# Substitutions in a minibinder against 3-dehydroquinate dehydratase

Target sequence: MKLIVSVMPRSLEEAQALDATRYLDADIIEWRADYLPKEAILQVAPAIFEKFAGRELVFTLRTRSEGGEIDLSPEEYIHLIKEVAQFYQPDYIDFEYYSYKDVFEEMLDFPNLVLSYHNFQETPENMMEILSELTILNPKLVKVAVMAHTEQDVLDLMNYTRGFKTLNPEQEYVTISMGKVGKVSRITADVTGSSWSFASLDEVSAPGQISLASMKKIREILDEA

Starting binder sequence: MKKASKSTDNKIKAQVSLGLDFMKKYKERVEKALSNISKSPDYAVEAEKVKEGGKEKVRFNVYEL

Structure prediction before any mutation:
Amino acid sequence: MKLIVSVMPRSLEEAQALDATRYLDADIIEWRADYLPKEAILQVAPAIFEKFAGRELVFTLRTRSEGGEIDLSPEEYIHLIKEVAQFYQPDYIDFEYYSYKDVFEEMLDFPNLVLSYHNFQETPENMMEILSELTILNPKLVKVAVMAHTEQDVLDLMNYTRGFKTLNPEQEYVTISMGKVGKVSRITADVTGSSWSFASLDEVSAPGQISLASMKKIREILDEA
Amino acid sequence: MKKASKSTDNKIKAQVSLGLDFMKKYKERVEKALSNISKSPDYAVEAEKVKEGGKEKVRFNVYEL
Repeated sequence: MKLIVSVMPRSLEEAQALDATRYLDADIIEWRADYLPKEAILQVAPAIFEKFAGRELVFTLRTRSEGGEIDLSPEEYIHLIKEVAQFYQPDYIDFEYYSYKDVFEEMLDFPNLVLSYHNFQETPENMMEILSELTILNPKLVKVAVMAHTEQDVLDLMNYTRGFKTLNPEQEYVTISMGKVGKVSRITADVTGSSWSFASLDEVSAPGQISLASMKKIREILDEA
Repeated sequence: MKKASKSTDNKIKAQVSLGLDFMKKYKERVEKALSNISKSPDYAVEAEKVKEGGKEKVRFNVYEL
């Protein structure tokens, strides 16, 4: 179970003030660049990539339609992704496949894509279609985060994840049942084959996140012989 | 690719629908994924045309043999 923590600076000053030593217990750092104005993202990028040099990094533009803080046209979205990919070469690039299908072909052969889907309203009836399509596209990682309203929603997503991982052992998955009822899905990686478990440090980036300190303790307990 | 009859409905292992536009656009990838499933002697796959949410799709029914 790999631990990932998001950093969400709202300005160049906030990015420069980040204390990288606070993130040493995390395996992966996600830069949520959507907390910046779109015109500031490329100005701030050097500070982030210098601050976390040597760390495994995810570049994420989480758009408003998928629960983030930024609105981008398809042209703006693909431009920012390509600039960051070209100049900084993050270990992963998050791509909101369903929100940006019209420009996805420009990224089809990128080796480090996280193809993501977020639904903050429900666990949709077509989860198997979503997982199948994203799996067939064969990105570096398939990420699905959906709102759970019932215990059955949580069990269904866990069962889908296990099934897809069993049939596709070389494909990486991250699946999350968001919300209080879904918190358990953040600690069940050993059962489902899900990879990253998101943890919070100062503020949450999604409903139901568990603190980095608690996630570290949970991982230690689950790894005991 | 019809091995199982409807008399084995309680043996359906999985059911997945894919949109026609996705299947057309990513035909080779879809065919590779289906080929990997059909290599197993333990499963049969049937395809049927369906309409879900107002969109035309192909539903794949996976049966345990």

The target was 3-dehydroquinate dehydratase from Streptococcus pneumoniae serotype 19F, and the binder had 65 residues. None of these designs was made or tested; all structures and binding effects were computed.

The site was mostly helical, with the target's nonpolar M128, I136 and L137 lying among its acidic E105, E129 and E133. At the start, binder F22 rested on target E133, I136 and L137, binder V16 on target M128, and binder V30 on target I136. Binder Y26 lay against target F104, L108 and L137 and hydrogen-bonded to E105. Binder K25 and K57 formed salt bridges with target E105 and E129, respectively.

## The aromatic residues beside target L137

Round 1 tried A14→K/F22→I/E48→L. Note on this set: it greatly weakened predicted affinity. Binder A14 had grazed target M128, F22 had covered nonpolar surface, and E48 had made no lasting contact. Afterward, the binder could not be placed reliably. Losing the ring or putting a charge beside a methionine may have been responsible, but the effects could not be separated.

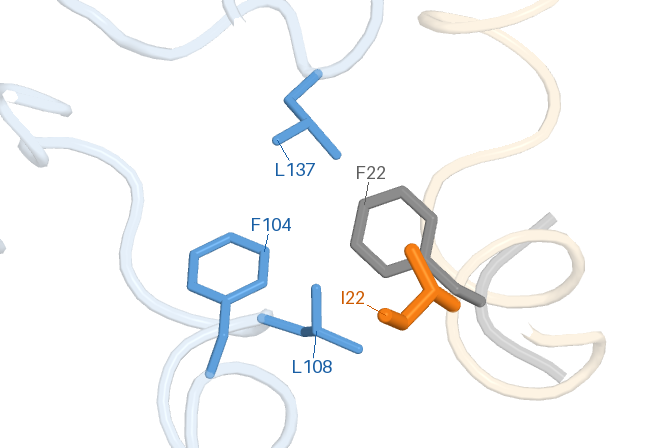
Binder F22→I with target F104, L108 and L137, showing the old side chain in gray, the new one in orange and target residues in blue. Throughout, dashed lines are the polar contacts of just the one model drawn; the text follows the consensus of the predictions, so the two can differ.

In round 2, the Y26→F/K57→Y change seemed to hurt modelled binding badly. Phenylalanine lacks the hydroxyl with which binder Y26 could bond to target E105, and tyrosine cannot replace the salt bridge from binder K57 to target E129. No dependable pose emerged, perhaps because both glutamates lost a partner. The starting design remained the running best.

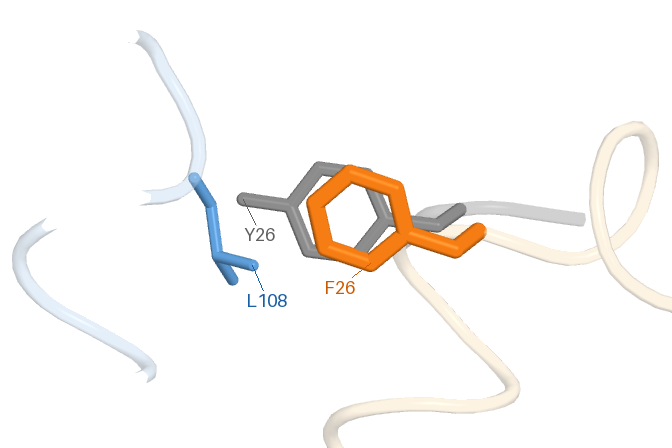
Binder Y26→F, shown with target L108.

## The first strand and the approach to target I136

Round 3 introduced A14→M/R29→K. What this produced was tighter predicted binding. Where alanine had only brushed target M128, binder M14 reached target M128, G163, F164 and L167. Binder K29 gave up arginine's hydrogen bond to the target L137 backbone and lay along I136 and L137, while binder V62 gained contact with target L167. Methionine's long, flexible side chain plausibly suited this nonpolar patch, although neither substitution was tried alone. Both were carried forward.

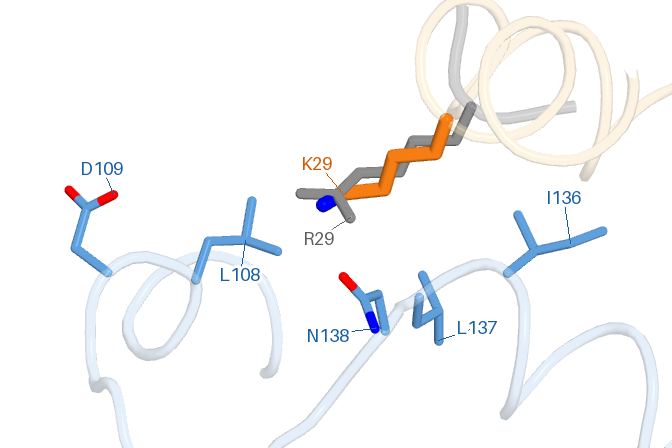
Binder R29→K with target L108, D109, I136, L137 and N138.

Round 4, M14→Q/Q15→F/K29→S vs. the running best: far weaker in the prediction. Binder M14 and K29 had both covered nonpolar target surface, whereas Q15 had only skimmed target M128. The new complex was too uncertain to read. Glutamine is close to methionine in length but costly to bury, and serine lacks lysine's reach, so either could have contributed.

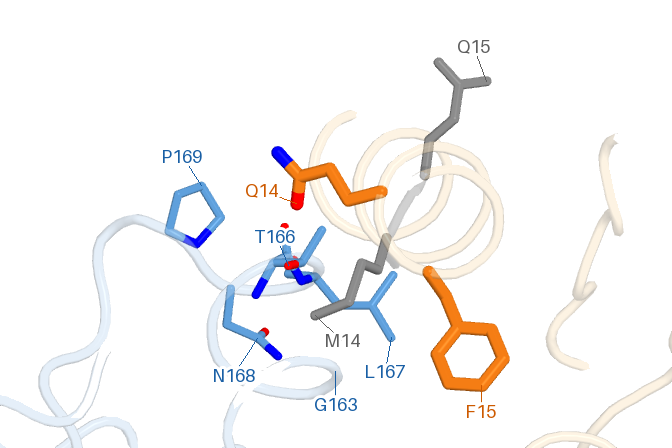
Binder M14→Q/Q15→F with target G163, T166, L167, N168 and P169.

Round 5 tried L18→N/Y26→K. Note on this pair: it sharply lowered computed affinity. In the running best, binder L18 touched target I136 and binder Y26 touched target L137. With polar and charged replacements, no trustworthy arrangement was found, suggesting that this surface needed nonpolar cover. The round 3 design stayed in place.

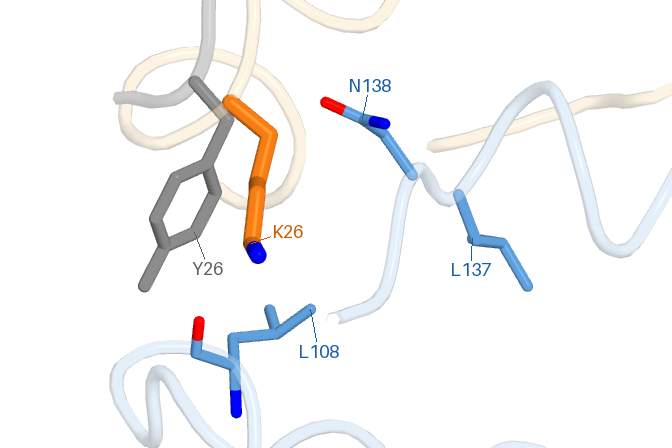
Binder Y26→K with target L108, L137 and N138.

## The strand end near target E129, and outlying positions

In round 6, the N10→V/G19→P/F60→Y change seemed to do little to predicted binding. Binder P19 settled against target E129, which glycine had hardly reached, and binder Y60 gained a hydrogen bond to target S132. Position 10 stayed out of contact. Elsewhere, binder K3 met target M128 and binder I37 met target L167, but binder L18 left target I136. Gains and losses may have cancelled, and the set was not kept.

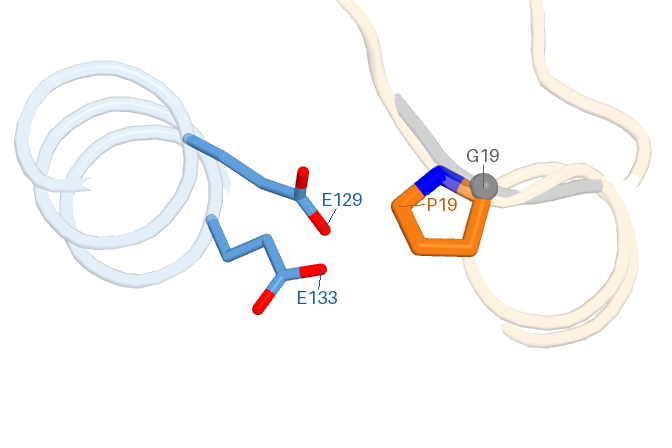
Binder G19→P with target E129 and E133.

Round 7 combined G19→P/N36→K. What this produced, where the target was concerned, was tighter modelled binding. Binder P19 again rested on target E129, while position 36 had no steady contact before or after. Proline adds packing surface and restricts the backbone, which may have helped. However, it had brought no net gain with different partners in round 6, and lysine's charge could have favored this acidic site from a distance. Both substitutions joined the running best.

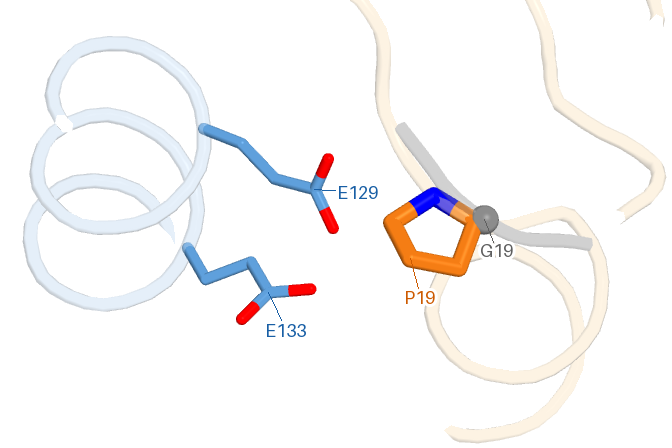
Binder G19→P, shown alongside target E129 and E133.

Round 8, L18→R/P19→K vs. the running best: much weaker, as computed. Binder L18 had lain across target S132, E133 and I136, and binder P19 against target E129. The variant had no reliable pose. Positive charges might look suitable near glutamates, but apparently did not make up for the compact nonpolar side chains they replaced.

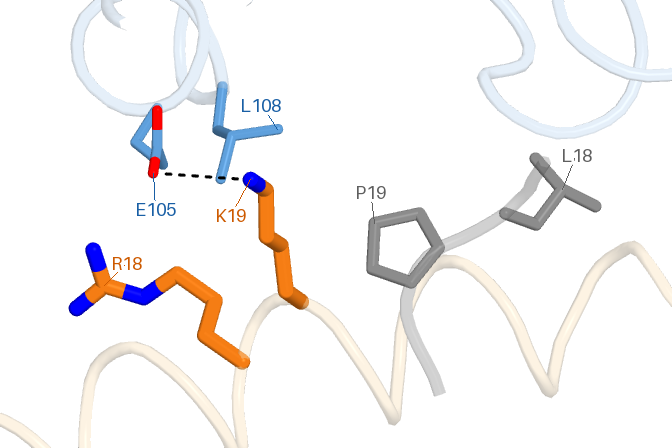
Binder L18→R/P19→K with target E105 and L108.

Round 9 tried P19→L/F22→I. Note on this pair: it greatly reduced expected affinity. The contacts of binder P19 with target E129, and of binder F22 with target E133, I136 and L137, gave way to an uncertain placement. Both replacements were hydrophobic, so shape or backbone geometry probably mattered. As in round 1, branched isoleucine may have been a poor substitute for a flat ring, but neither round isolated it.

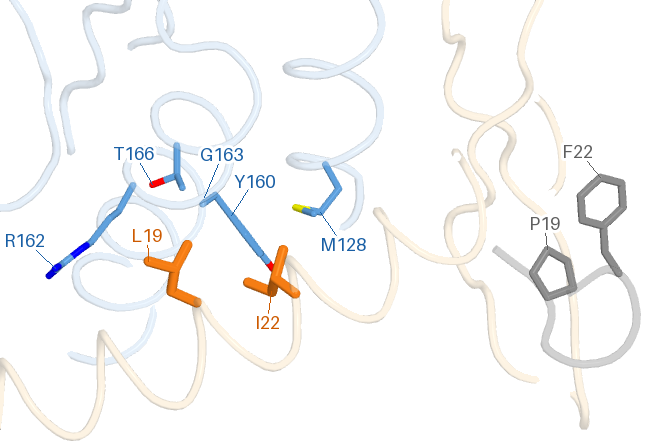
Binder P19→L/F22→I with target M128, Y160, R162, G163 and T166.

In round 10, the S5→D/F60→Y change seemed to hurt predicted binding. Neither position held a steady target contact before or after, and the hydrogen bond from round 6 did not recur. Binder K36 gained a salt bridge to target E170, while binder V16 and L18 lost contact with target S132 and E133, respectively. Looser strand packing may have mattered, but the substituted residues offered no direct explanation. The round 7 design remained the running best.

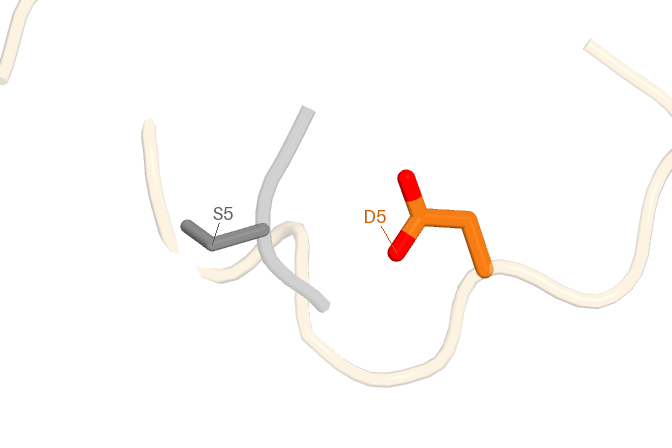
Binder S5→D, with no target residue near enough to draw.

## The patch around target L167, the helices and the loops

Round 11 introduced K13→F/K27→P/A33→N. What these produced was tighter computed binding. Binder K13 had scarcely reached target T166, whereas F13 spread over target G163, T166 and L167. Glycine's lack of a side chain can leave room for a ring against a helix. Binder N33 made fuller contact with target I136 than alanine had and hydrogen-bonded to target N168. Binder I37 also met target L167, while position 27 stayed off the interface. The ring and amide were both plausible contributors, and all three substitutions were carried forward.

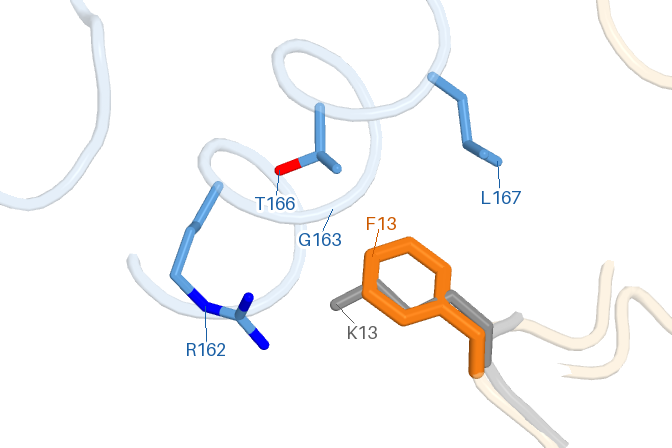
Binder K13→F with target R162, G163, T166 and L167.

Round 12, M14→N/Y26→M/V30→F vs. the running best: far weaker in the model. No convincing complex was found. Asparagine was probably too short and polar for the target M128, F164 and L167 surface that binder M14 had covered. Methionine at binder position 26 could not reproduce tyrosine's hydrogen bond to target E105, and phenylalanine may have crowded the spot where binder V30 met target I136.

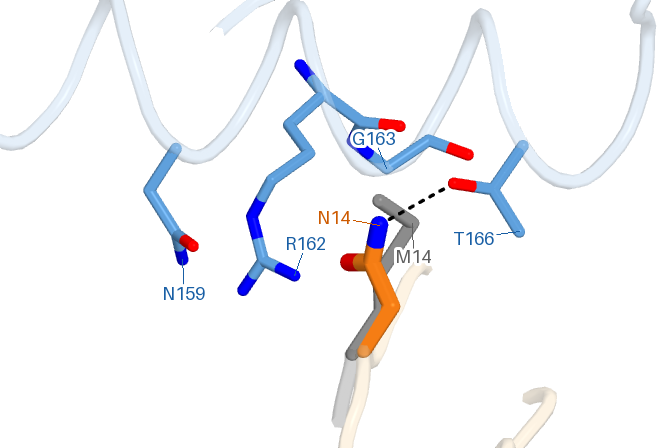
Binder M14→N with target N159, R162, G163 and T166.

Round 13 tried A4→V/S35→D. Note on this pair: it left predicted affinity about as it was. Neither position engaged the target steadily in either design, which fit the outcome. Binder V16 lost contact with target S132 at no evident cost. The pair was not kept.

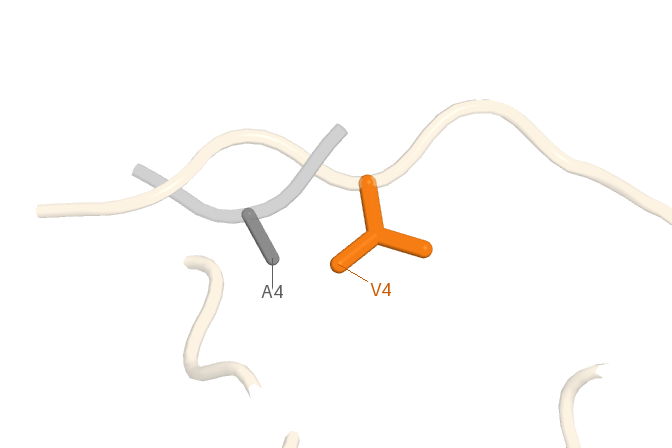
Binder A4→V, with no target residue close enough to show.

In round 14, the F13→Y/F22→H/N33→Y change seemed to hurt predicted binding severely. Binder Y13 gained a hydrogen bond to target T166 but left L167. Binder H22 kept phenylalanine's neighbors and bonded to the target E133 backbone. Binder Y33 touched target T135 and I136 but lost the bond to N168.

Elsewhere, binder V16 traded target S132 for F164, and binder K29 bonded to the target L137 backbone. Binder M14 and L18 came away from target L167 and I136, respectively. The added hydrogen bonds apparently did not compensate for the lost nonpolar packing, and the set was dropped.

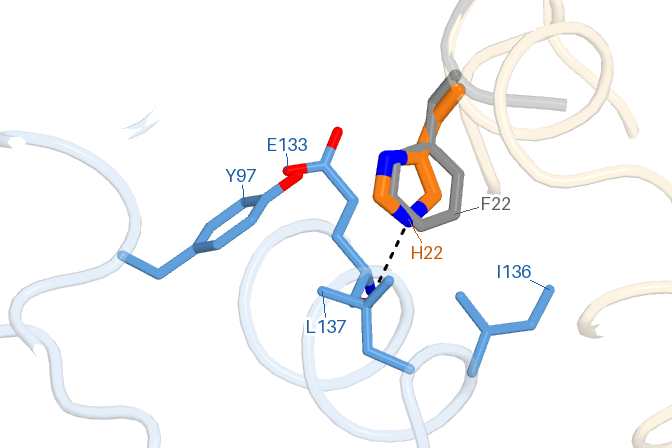
Binder F22→H with target Y97, E133, I136 and L137.

## The whole interface

The best design came from round 11. It carried K13→F/A14→M/G19→P/K27→P/R29→K/A33→N/N36→K and was predicted to bind far better than the start, with a confidently modelled interface.

Final binder sequence: MKKASKSTDNKIFMQVSLPLDFMKKYPEKVEKNLSKISKSPDYAVEAEKVKEGGKEKVRFNVYEL

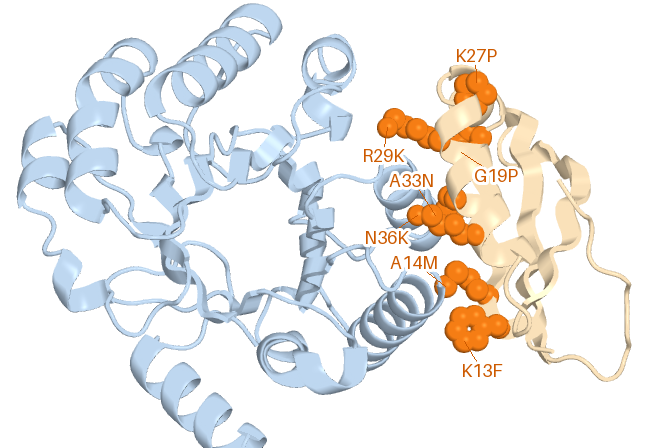
The final complex, with the target in pale blue, the binder in pale orange and side chains that differ from the start as orange spheres.

The predictions favored covering two largely nonpolar target patches. Around target M128, G163, F164 and L167, that meant an aromatic ring at binder position 13 and a long hydrophobic side chain at 14, supported by binder V16, I37, Y43 and V62. Around target I136 and L137, it meant binder L18, F22, V30 and the aliphatic stem of K29, with compact P19 nearby. At the polar edges, the favored design paired binder Y26 and K25 with target E105, binder K57 with target E129, and binder N33 with target N168.

The predictions disfavored sets that put polar or charged residues at binder positions 14 or 18, or that replaced P19, F22 or Y26. They also tended to favor preserving nonpolar packing over adding hydrogen bonds. Because every round changed several residues, these single-position preferences remained inferences.